# Substitutions in a minibinder against ribosomal protein bL21

The target was large ribosomal subunit protein bL21 from Pseudomonadota.

Target sequence: MFAVVRTGGKQYRVAADDKILVEKLDGAAGDTVVLETLMLGDGGALTSGGVTAEIVAQTKADKVIIFKKKRRHNYRRKNGHRQQLTVLKIVSVG

Starting binder sequence: SAVALAQIAIFEKWQAEARRNYPAQQAELKALAAAVKKRLARKLKNKKPGDDEEIEDLKELLRIIKQQRKNVAMADSTFNAFKAILRKEANQ

The two are predicted to dock like this:
């Protein structure tokens, strides 16, 4: 089963367990988010339902934030990259 | 049926939106991959104690970007597959 979702003005084809990079979403690692679903299908049939994802990482284009420890300190860069991204793992489709 | 025809029209609108966004999405993902590759290369060349975790995270990020570029490229064919299903239903 797969879906087309929209976030940050862009469309993504997703299936369960996929990881995608999207425009920053507010939240912490482990948080569940519901994505706007444009279409959803199963085996050549359209179905109704939603897409949920888990936030895995918050990152910038030139920096990776590691999620393995909740108490890790992130040093701020004076001129941090303006493009902020969220790594999502697709938990459920439909 | 009228429902299937209405759904086809909705998908064509969304497919047109996806087509407009596609060049920018691919360009952004390509630039991000290049920046990540550059940072990874620097870390490998000047590896310090404690860099192993960042190196693995950068490698994982490259894998995610590569898969996402494939998924973005497949969106148009995905819309076409769903429209084909609906056209069969409309002709019954």
């Amino acid at each position: 089963m797969f879906a087309v979702v929209r976030t940050g003005g862009k469309q993504y084809r997703v299936a369960a367990d996929d990881k995608i990079l999207v425009e920053k979403l507010d939240g912490a690692a482990g948080d569940t988010v519901v994505l706007e679903t444009l279409m959803l299908g199963d085996g050549g049939a359209l179905t109704s339902g939603g897409v949920t994802a888990e936030i895995v990482a918050q990152t910038k284009a030139d920096k990776v934030i590691i999620f393995k420890k909740k108490r890790r300190h992130n040093y701020r860069r004076k001129n941090g990259h303006r493009q902020q991204l969220t790594v999502l793992k697709i938990v459920s489709v439909g | 049926s009228a429902v299937a025809l209405a759904q086809i029209a909705i998908f064509e609108k969304w497919q047109a939106e996806a087509r407009r966004n596609y060049p920018a999405q691919q360009a952004e993902l390509k630039a991000l991959a290049a920046a990540v590759k550059k940072r990874l290369a620097r870390k490998l060349k000047n590896k310090k104690p404690g860099d192993d975790e960042e190196i693995e995270d950068l490698k994982e990020l490259l894998r995610i970007i590569k898969q996402q570029r494939k998924n973005v490229a497949m969106a148009d064919s995905t819309f076409n597959a769903f429209k084909a299903i609906l056209r069969k239903e409309a002709n019954q």

All structures and binding effects here came from computation rather than measurement.

## L32I

Assuming the binder acquired L32I, the complex was predicted to be about as stable as before. In helix 1, L32 had rested against target A61, whereas isoleucine only grazed target A61 and L85. The starting design remained the parent sequence.

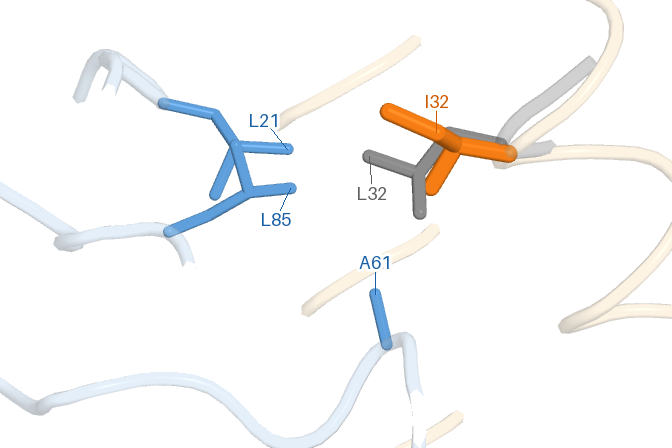
L32I, with the old side chain in gray, the new one in orange, and target L21, A61 and L85 in blue. Each close-up shows one of several predicted models, with close polar atoms joined by dashes; the discussion ignores those that don't recur across predictions.

## Q68V

The predicted effect of Q68V on binding was strongly negative. In helix 2, Q68 had lain against target Y12, I20 and L21 and hydrogen-bonded to the L21 backbone. The variant could not be placed reliably, but valine presumably lacked both the reach and the amide this strand called for.

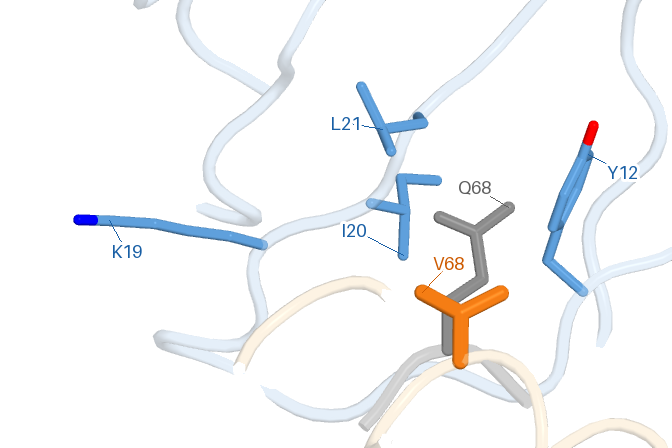
Q68V overlaid on the parent's pose, beside target Y12, K19, I20 and L21.

## T78D

With T78D, the binder's computed affinity rose sharply. In helix 2, T78 had touched and hydrogen-bonded to target R13. Aspartate formed a salt bridge with that arginine and also contacted target F2. The charge pairing probably drove the gain, although neighboring contacts shifted too. This design became the parent sequence.

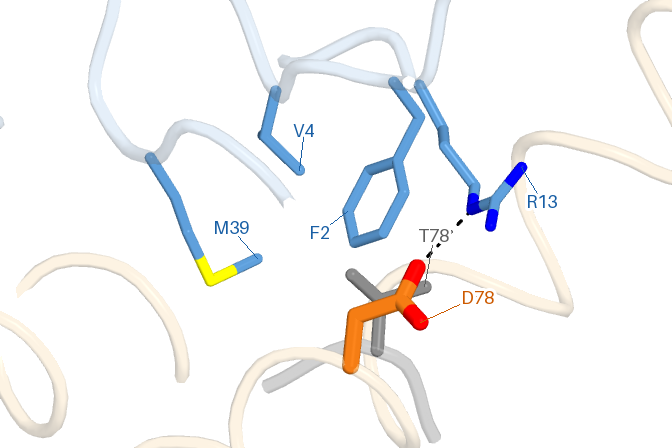
T78D with target F2, V4, R13 and M39.

## A18D

My read on the A18D prediction: probably a large loss in affinity. In helix 1, A18 had just brushed target Q11, and the aspartate design gave no trustworthy binding geometry. A carboxylate may have been costly to desolvate there.

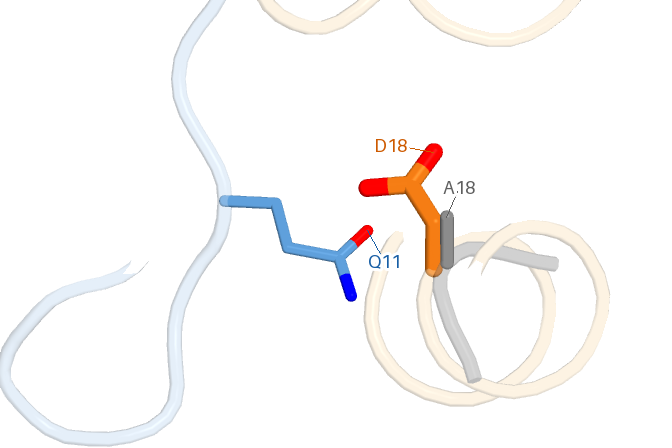
A18D beside target Q11.

## A18S

Once the binder acquired A18S, the modelled complex was less stable. Serine grazed target Q11 just as alanine had, while binder E17 lost its packing against target R6. Together with the aspartate result, this suggested that position 18 disfavored polar groups.

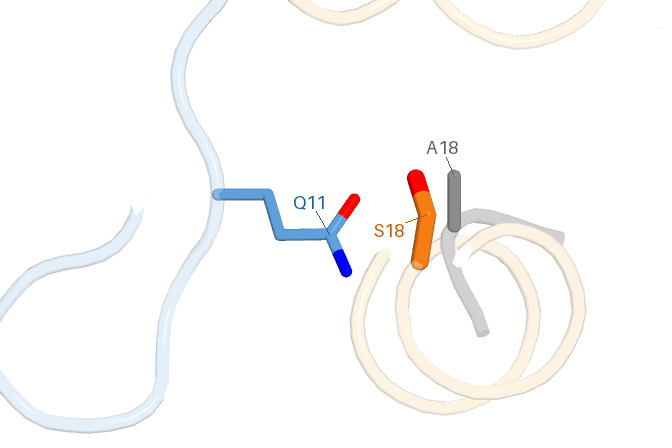
A18S beside target Q11.

## W14Y

The computed effect of W14Y on binding was positive. This helix 1 position kept its backbone hydrogen bond to target Q11 and its contact with target L38, but stopped packing against target R6. Farther away, binder F82 picked up target F2 and A45, and binder L86 regained target L46. Perhaps the smaller ring let the helices settle better. The substitution was carried forward.

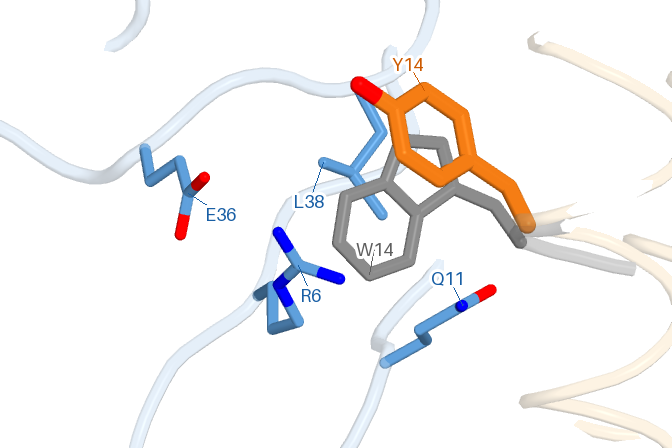
W14Y with target R6, Q11, E36 and L38.

## Y14V

With Y14V, predicted affinity fell steeply. Valine retained tyrosine's interactions with target Q11 and L38, so the local contacts did not explain the drop, though binder D57 and L58 both lost target V64. Since tryptophan and tyrosine each did better, aromatic bulk may have mattered, or valine's poor fit to helices.

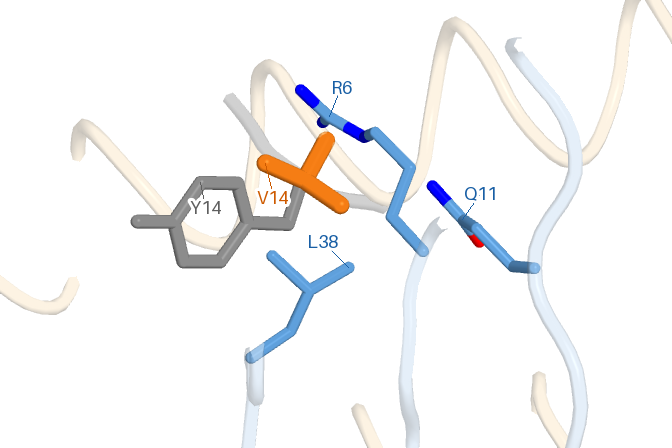
Y14V with target R6, Q11 and L38.

## E17I

I read the E17I model as a probable large loss in affinity. In helix 1, E17 had formed a salt bridge with target R6, whereas isoleucine only skimmed target R6 and Q11. Removing the arginine's charge partner was the likeliest cause.

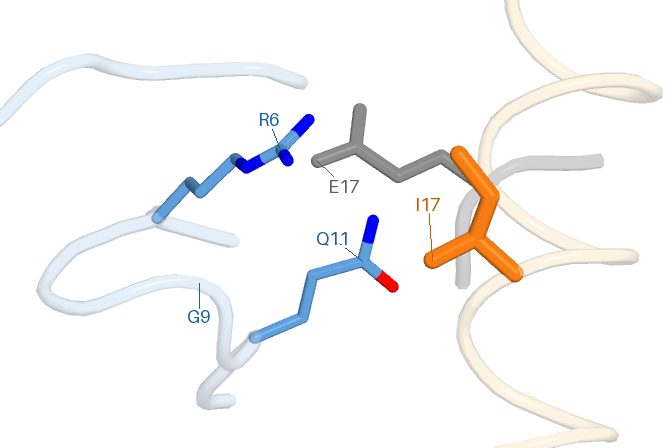
E17I with target R6, G9 and Q11.

## E53Y

Assuming the binder took on E53Y, the complex was expected to be about as stable as before. Neither side chain held a consistent target contact from this helix 2 position, which probably explained the indifference. The parent sequence kept glutamate.

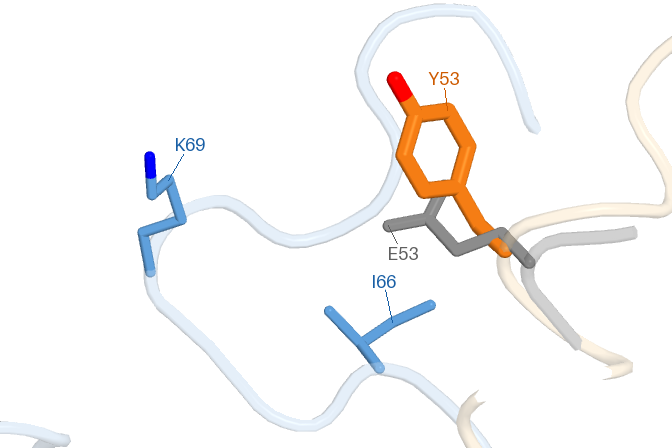
E53Y with target I66 and K69.

## Q25I

The effect of Q25I on modelled binding was strongly negative. In helix 1, Q25 had leaned on target K10 and hydrogen-bonded to the backbone of target Q11. Isoleucine kept the K10 contact, but its side chain could not form that bond, a plausible reason for the loss. Binder Y14, L32 and D57 each lost a contact too.

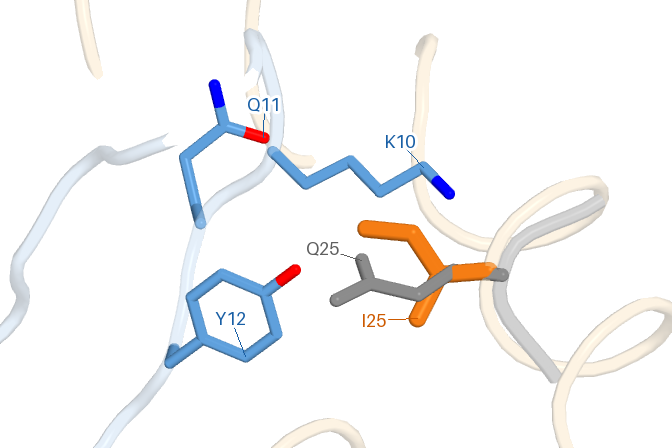
Q25I with target K10, Q11 and Y12.

## F79G

With F79G, the expected affinity fell a long way. The F79 ring in helix 2 had covered target V4 and M39. No dependable pose emerged for the variant, but glycine likely left that hydrophobic patch bare and may have loosened the helix.

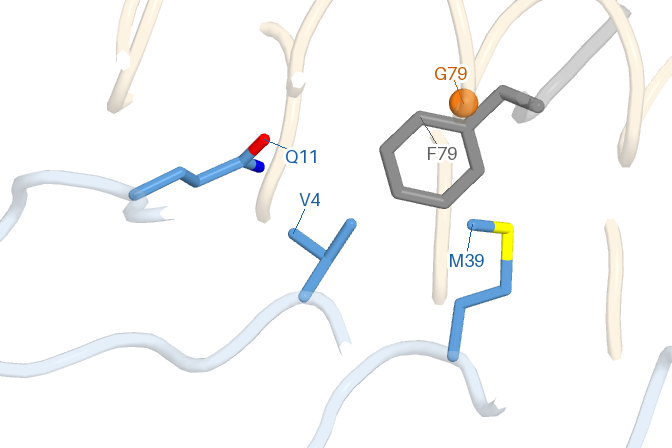
F79G with target V4, Q11 and M39.

## A18L

My read on A18L: probably no real difference in predicted affinity. Leucine made fuller contact with target Q11 than alanine had, while binder D57 and L58 lost target V64. Tolerance of this larger residue pointed to polarity as the trouble with serine and aspartate. Alanine stayed in the parent sequence.

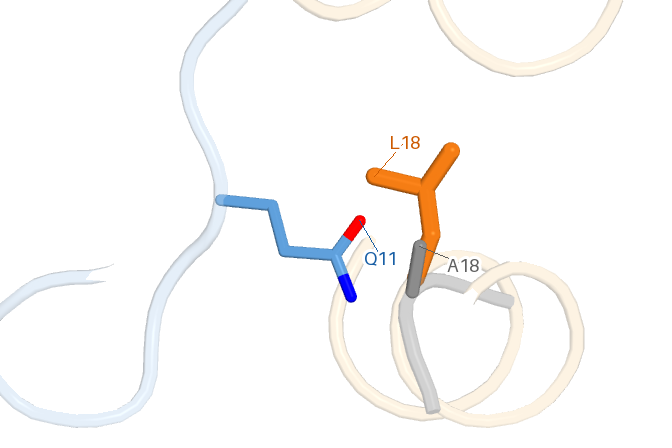
A18L beside target Q11.

## A75I

When the binder acquired A75I, the complex was predicted to be more stable. In helix 2, A75 had scarcely reached target V4 and R13, whereas isoleucine nestled against target V4, Q11, Y12 and R13. Filling that space apparently outweighed losing the hydrogen bond from binder N71 to the target R13 backbone. This design became the parent sequence.

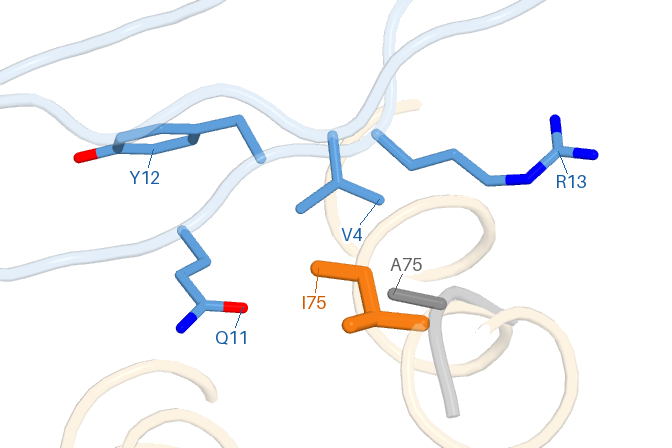
A75I with target V4, Q11, Y12 and R13.

## L32I on the updated parent sequence

The computed effect of L32I on binding was again neutral. This time it traded contact with target A61 for target L21, while binder I64 lost its own contact with L21. The exchange seemed to offer no net benefit, and leucine stayed.

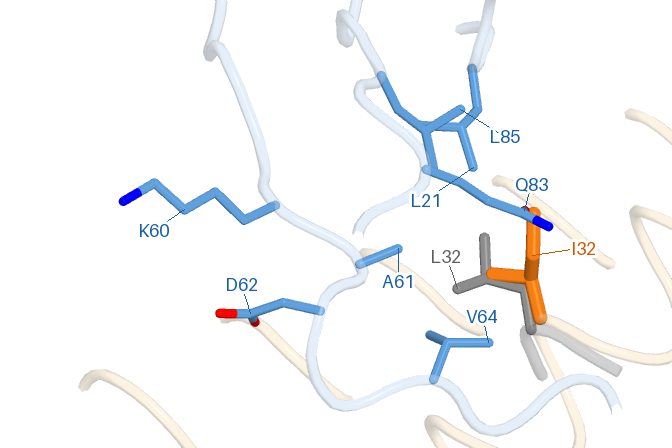
L32I with nearby target residues, including L21, A61 and L85.

## I85Q

With I85Q, modelled affinity stayed about where it was. Late in helix 2, I85 had touched G44 in a target loop, while glutamine found no lasting partner. Binder E17, A18 and N21 gained contacts, and binder Y14 lost its hydrogen bond to target Q11, changes that may have balanced out. The substitution was not kept.

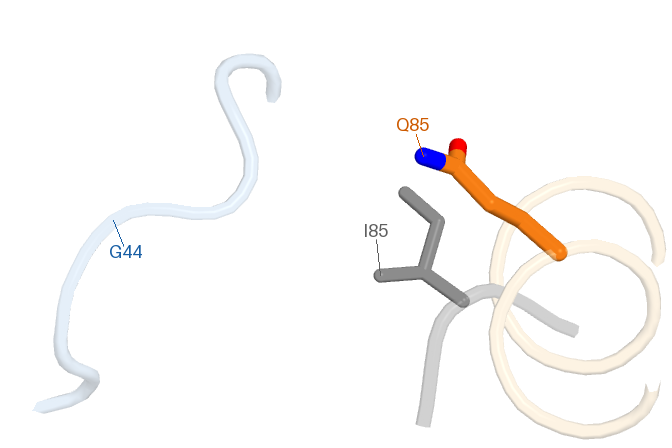
I85Q beside target G44.

## D57Y

My read on the D57Y model: probably no real change in affinity. In helix 2, D57 had rested on target I66, whereas tyrosine made only glancing contact with target A57, T59, K60 and V87. The ring apparently found no snug site, and the parent sequence was unchanged.

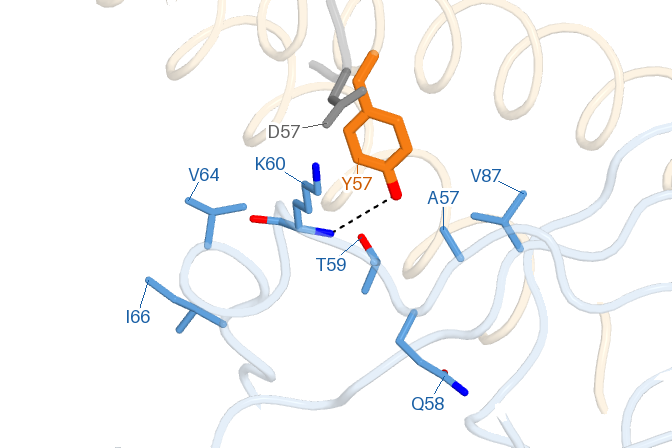
D57Y with nearby target residues, including A57, T59, K60, I66 and V87.

## T78D, W14Y and A75I together

The best design carried these three substitutions. Its predicted binding was far better than that of the starting design, and its interface was modelled with confidence.

Final binder sequence: SAVALAQIAIFEKYQAEARRNYPAQQAELKALAAAVKKRLARKLKNKKPGDDEEIEDLKELLRIIKQQRKNVAMIDSDFNAFKAILRKEANQ

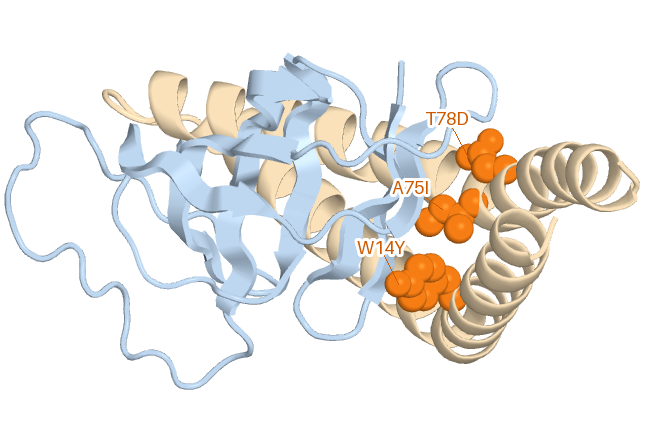
The whole final complex, with the target in pale blue, the binder in pale orange, and the side chains from W14Y, A75I and T78D as orange spheres.

## What this target wants from a binder

The predictions favored acidic partners for the target's arginines: binder E17 for R6 and binder D78 for R13. They also favored glutamines at binder positions 25 and 68, whose amides could hydrogen-bond to the backbone of the target's strands.

For packing, the models preferred isoleucine at binder position 75 and phenylalanine at 79, both against target V4, and tyrosine at 14 against target L38. Position 18 did best with a nonpolar residue, either alanine or leucine. Binder E28 and E60 also paired with target K10 and K19, and binder L61, I64 and I65 gathered around target L21, but these positions were never varied.

The substitutions tried at binder positions 32, 53, 57 and 85 made little predicted difference. The ones to avoid, according to the models, were serine or aspartate at 18, valine at 14, glycine at 79, and beta-branched hydrophobic residues in place of the polar side chains at 17, 25 and 68.